Q: The target is a DinB family protein from an unclassified Fictibacillus.

Target sequence: MVLDLIGEPGMEPVVGMLYSMVDGNYKRLKTSVAGMSQEELDYKGPNQKYNSTAQLVRHLVYVDLKWIFRIKGEAVPRELEEKFGPSFDKNDQLPQLKGISLDVLMTDYDHVVQMIKSMCYQLTDKQLHQTVEYENGYKTTIQKGYLAYRRP

Starting binder: MTLEEVKEKMKEFVKELNEKLEATDDPEERKKIIDEGLKKNEEFFEAIQALQKEAKKEDRAAIIALQLANQLIPDELMRGDKKIIDFLFGH

Structure prediction before any mutation:
């Protein structure tokens, strides 16, 4: 665990440390969901009142995808937006999801984490303090809004 | 703490957090509420890890939901909206 905070060779020091937190947190998620059956993955709790693991994982994929494109200053490409979005449906609930396998979900998330890694090789420590904007107009920095609070 | 205790405390936490956030438009007061929420959310991390270590198979999905909610709440708070979504419930 402590070694996961050493950073990534080829990244600037603070970028590398924060990437290591993202990567470690993702690996913990992979361990947590490993071996879940389709029934477990789609289970919405007693009386169907809860979000399923599948819904929550897909939401995480989309949050990270939005961060990648927010940092790049670009809109999420239409294909990716259609596949992973929106964050919330018309009732302000996580979009419903059923029948998407764990392998598909985790393959998609692996791809997005690889995009995060590639982005982090291009980021400088100085850029972590630059202002970025959420969809609602609220402003933050890359370091404060995205990379702080990730826990391996 | 038991699974049921963590579930109830996180549910109460989100409810109280939303009540505070909805009650004010003052940016400095909202910042205080967000900072306190982030700090309180950190307290759940250790409790959830303890549950994961001793989880029965039938409890795994509920414990993972707590883990994922715990991770997602900071992102919601940092967005600065009037309230945050309760990731545990799907209603």
């Amino acid at each position: 665990m402590v070694l996961d905070l050493i950073g990534e060779p080829g990244m600037e020091p603070v970028v590398g440390m924060l990437y290591s937190m993202v990567d470690g947190n993702y690996k913990r998620l992979k361990t947590s969901v490993a071996g879940m059956s389709q029934e477990e993955l789609d289970y919405k709790g007693p009386n169907q009142k809860y979000n399923s693991t599948a819904q929550l994982v897909r939401h995480l994929v989309y949050v990270d995808l939005k961060w990648i494109f927010r940092i790049k200053g670009e809109a999420v490409p239409r294909e990716l937006e259609e596949k992973f979005g929106p964050s919330f449906d018309k009732n302000d609930q996580l979009p419903q999801l059923k029948g998407i396998s764990l392998d598909v979900l985790m393959t998609d998330y692996d791809h997005v984490v690889q995009m995060i890694k590639s982005m982090c090789y291009q980021l400088t420590d100085k850029q972590l303090h630059q202002t970025v904007e959420y969809e609602n107009g609220y402003k933050t920095t890359i370091q404060k809004g995205y990379l702080a609070y990730r826990r391996p | 703490m038991t699974l049921e205790e963590v579930k109830e405390k996180m549910k109460e936490f989100v409810k109280e957090l939303n009540e505070k956030l909805e009650a004010t438009d003052d940016p400095e007061e909202r910042k205080k509420i967000i900072d306190e929420g982030l700090k309180k959310n950190e307290e759940f991390f250790e409790a959830i890890q303890a549950l994961q270590k001793e989880a029965k198979k039938e409890d795994r999905a509920a414990i993972i939901a707590l883990q994922l909610a715990n991770q997602l709440i900071p992102d919601e708070l940092m967005r600065g909206d009037k309230k945050i979504i309760d990731f545990l419930f799907g209603h």

A: Every structure and binding effect discussed here is a computational prediction, not a measurement.

Q: After F45Q+D86L, how well does this binder bind?

A: Probably far less well. In the binder's second helix, F45 rests against target R28 and R151, whereas glutamine only grazes R151. L86, in the tail loop, gains contact with target H59 and L94, but hydrogen bonds to target N25 and N51 disappear. The starting binder remains the working design.

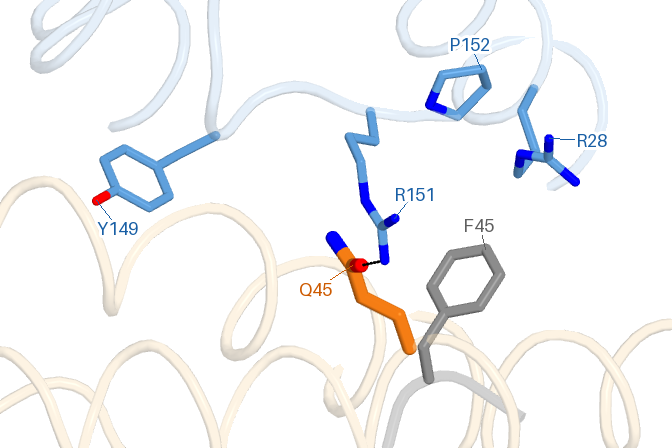
F45Q near target R28 and R151, with the old side chain gray, the new one orange and target residues blue. In every panel, a dashed line is a polar contact in that particular model; the discussion ignores those that don't recur across predictions.

Q: True or false: D75H+M78F+D86L would cost the binder some binding.

A: True, binding is predicted to fall. In the third helix, H75 still touches target V63 but lacks aspartate's hydrogen bond to W67. F78 sits more firmly than methionine against target Y134, K144 and G145, apparently without compensating. L86 only brushes target N51.

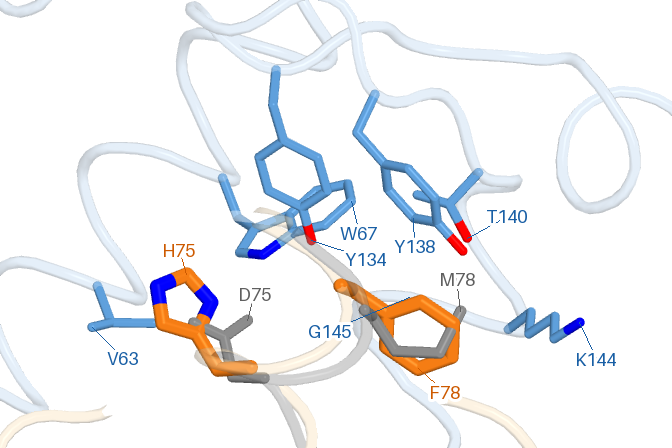
D75H and M78F near target V63, W67, Y134 and K144.

Q: Briefly: I64R+I85V and binding?

A: Predicted to impair it. Arginine in the third helix hydrogen-bonds to target S32 but gives up isoleucine's contact with M36. Nearby, binder R60 loses target A34, M36 and E40, perhaps because the two positive charges repel. In the tail, V85 keeps target F88 but loses D92.

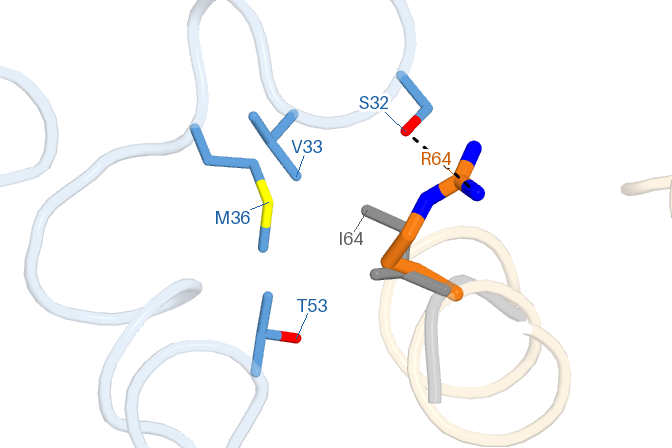
I64R near target S32, V33 and M36.

Q: How well does it bind after L72M+P74S+F89W?

A: Probably much less well. M72 adds target L56 to leucine's contacts, S74 still meets Y149, and W89 adds K49. Binder Q67 loses its hydrogen bond to target S32, and binder F87 leaves L56, but the contacts hardly explain so large a drop.

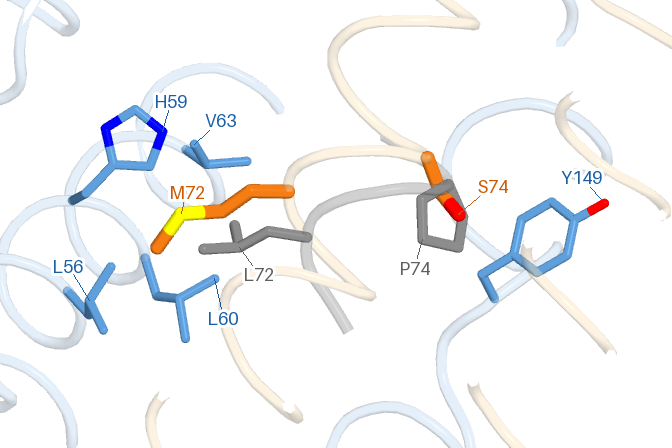
L72M and P74S near target L56, H59, L60 and Y149.

Q: True or false: E46Y+R79Y+I85H would cost binding.

A: True, according to the prediction. Y79 and H85 form hydrogen bonds to target R70 and D92, respectively. However, position 79 loses its backbone bond to target N136, and neutral Y46 cannot keep glutamate's salt bridge with R151. Those losses may outweigh the gains.

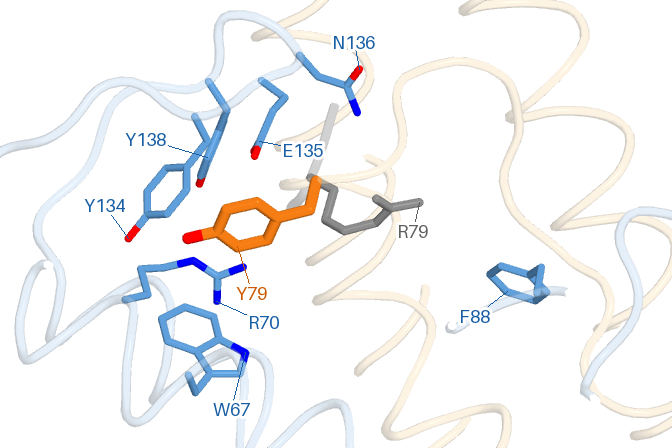
R79Y near target W67, R70, Y134 and N136.

Q: What does I64V+A65Q+F87L do to binding?

A: It is predicted to improve it, and this mutant becomes the working design. Where A65 in the third helix scarcely reaches target L56, glutamine lies against it and hydrogen-bonds to the backbone of Y43 and N51, a plausible source of the gain. V64 keeps target S32 and M36 but loses V33. L87 gives up target L56 and H59 while retaining L94 and its backbone bond to N51.

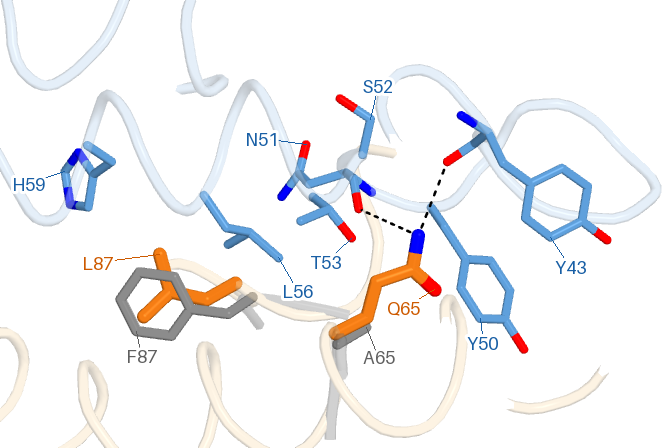
A65Q and F87L near target Y43, N51, L56 and H59.

Q: After Q65N+Q71M+L72K, how well does it bind?

A: Probably far less well. The shorter N65 bonds to target N51 and T53 but misses Y43. M71 loses glutamine's bond to target N25. Of leucine's partners, target H59, L60 and V63, K72 keeps only L60; a charge may suit this largely nonpolar patch poorly.

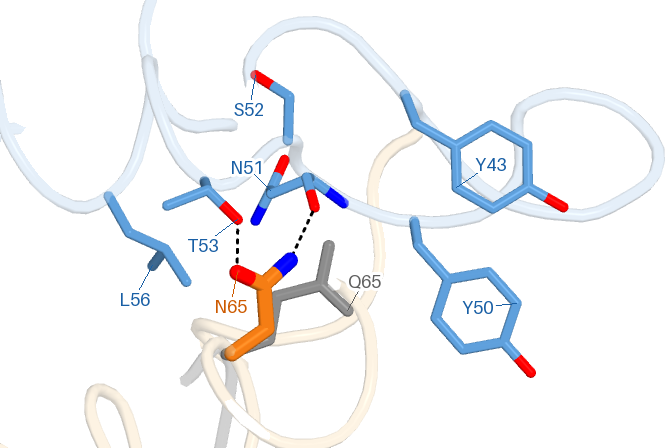
Q65N near target Y43, N51, T53 and L56.

Q: True or false: E42A+L68D+L87I would weaken binding.

A: True, a loss is expected. L68 in the third helix nestles against target L29, T53 and L56. Aspartate meets L56 and L60 instead, where burying a charge is likely costly. I87 loses target L94, binder Q71 loses N25, and position 42 makes little contact either way.

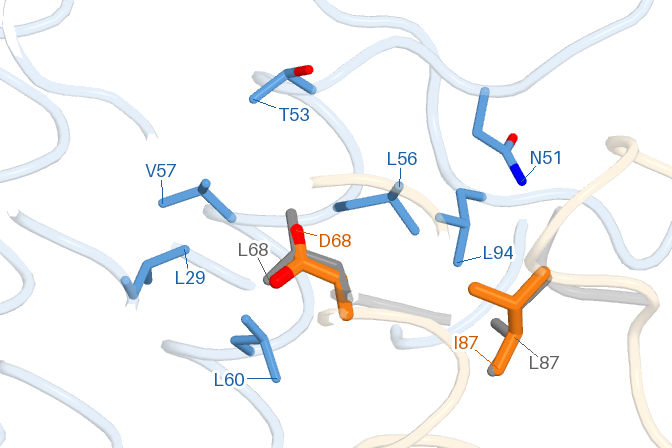
L68D and L87I near target L29, L56, L60 and L94.

Q: Briefly: G80S+I85N and binding?

A: Little predicted effect. In the tail, S80 gains a backbone hydrogen bond to target N136, while N85 keeps F88 but loses D92. These may offset each other. The working design stays as it is.

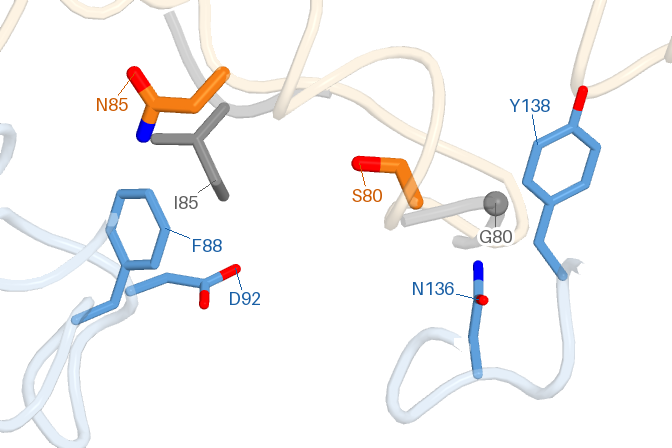
G80S and I85N near target F88, D92 and N136.

Q: How well does it bind after L72F+P74A?

A: Probably much less well. F72 touches only target H59, and A74 loses proline's contact with A148 and Y149. Binder Q71 also leaves target L60, and D75 leaves V63 and W67, suggesting that this stretch of helix no longer seats properly.

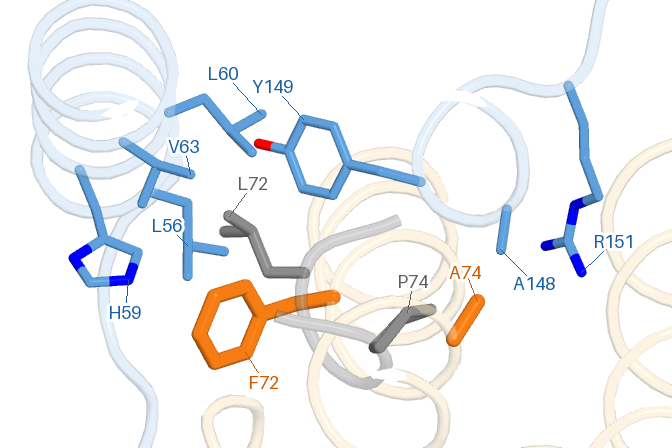
L72F and P74A near target H59, L60, V63 and Y149.

Q: True or false: V64I+Q65A would cost binding.

A: True, binding is predicted to drop. I64 regains target V33, but alanine cannot make glutamine's bonds to Y43 and N51. This restores two starting residues while keeping L87, so the V64 and Q65 pair appears to matter, though neither is isolated.

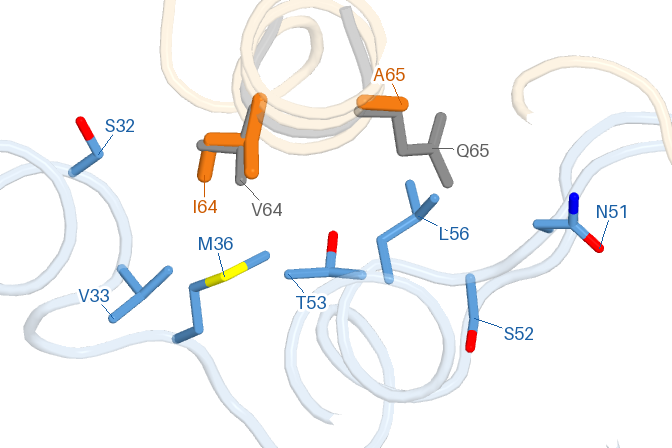
V64I and Q65A near target V33, M36, N51 and L56.

Q: What does E76I+R79V do to binding?

A: It is expected to impair it. Position 76 makes little contact before or after. V79 loses arginine's contact with target Y134 and its backbone bond to N136, although binder M78 picks up such a bond. Binder Q65 also loses target Y43 and L56.

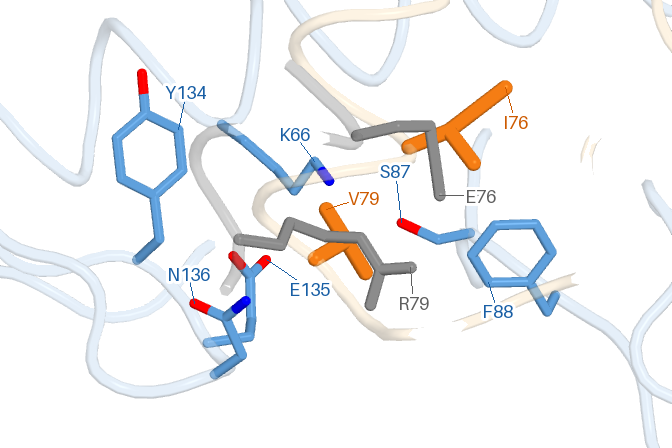
E76I and R79V near target F88, Y134 and N136.

Q: After R60Q+Q71M, how well does it bind?

A: Probably about as well, so the working design stands. In the third helix, Q60 keeps target A34 and M36 and adds a bond to S32. Arginine's salt bridge with target E40 goes, but binder K57 forms one instead, possibly compensating. M71 retains target L60 without bonding to N25, so that bond seems dispensable here.

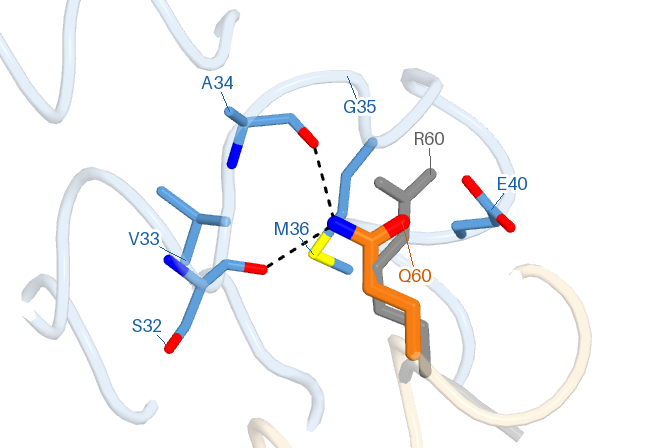
R60Q near target S32, A34, M36 and E40.

Q: True or false: M78G+R79K+L88I would cost binding.

A: False; predicted binding is roughly retained, and the changes are not carried forward. K79 preserves arginine's contacts with target Y134 and N136. I88 keeps the bond to target N51, which runs between backbones. G78 largely gives up target Y134, Y138 and K144, suggesting that methionine contributes little there.

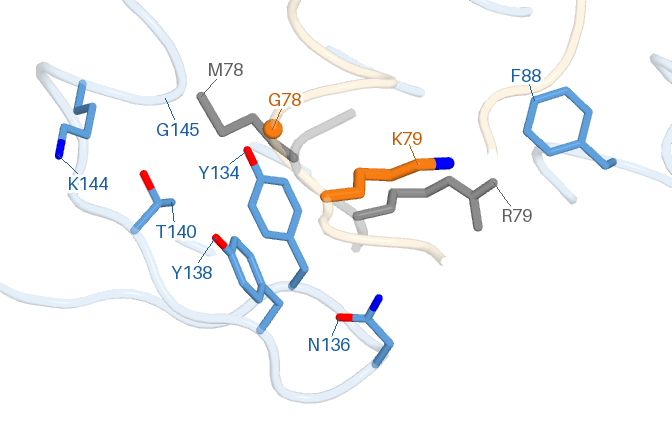
M78G and R79K near target Y134, N136, Y138 and K144.

Q: Briefly: L68V+L72V and binding?

A: Predicted to impair it. V68 trades target L29 and T53 for L60, and V72 only skims H59 and L60. Valine is nonpolar too, but it is shorter and less comfortable in a helix, so shape probably matters.

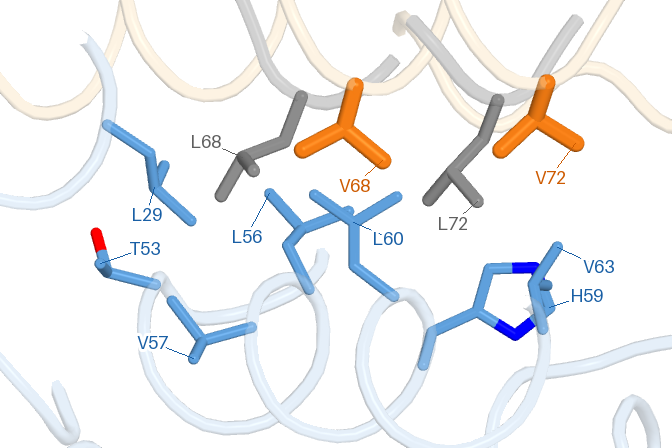
L68V and L72V near target L29, L56, H59 and L60.

Q: How well does it bind after M78R+H91Q?

A: Probably better, and this mutant becomes the working design. Like methionine, R78 lies against target Y134 and Y138, but it also reaches T140 and hydrogen-bonds to the backbone of K144 and G145. Its own backbone bonds to target N136. At the tail's tip, Q91 makes a backbone bond to target Q93, which histidine only grazes. The two changes share the credit.

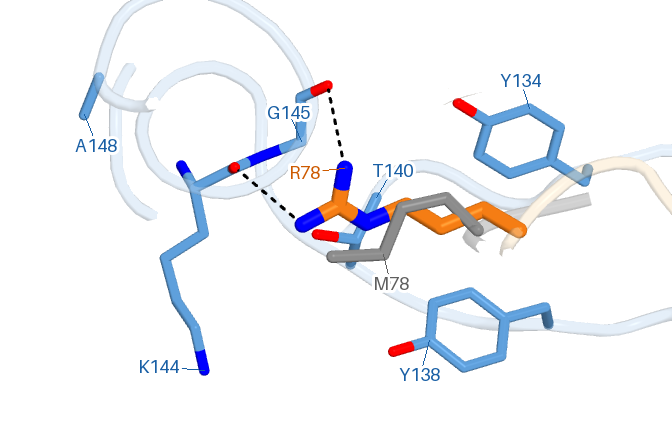
M78R near target Y134, Y138, T140, K144 and G145.

Q: Which design is best overall?

A: The one carrying I64V+A65Q+M78R+F87L+H91Q, which is predicted to bind far better than the starting binder.

Final sequence: MTLEEVKEKMKEFVKELNEKLEATDDPEERKKIIDEGLKKNEEFFEAIQALQKEAKKEDRAAIVQLQLANQLIPDELRRGDKKIIDLLFGQ

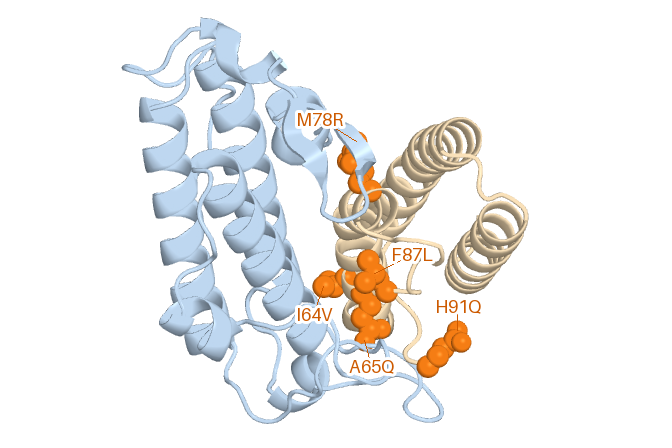
The final complex, with the target pale blue, the binder pale orange and side chains that differ from the start as orange spheres.

Q: What does this target want from a binder?

A: The predictions favor a third helix with a nonpolar center and hydrogen bonds on either side, though combined changes make single-position preferences tentative. Binder L68 and L72 cover target L29, L56, H59, L60 and V63, with P74 against Y149. V64 suits target M36, while Q65 and R78 offer long polar side chains that reach exposed target backbone. D75 bonds to target W67, and arginine or lysine at 79 lies along Y134.

Beyond that helix, the predictions favor keeping binder F45 and E46 near target R151, and the tail's backbone bonds to target K49, N51 and Q93. They disfavor mutants that put a charge at 64, 68 or 72, replace either central leucine, or remove P74. Extra contacts alone do not guarantee better predicted binding.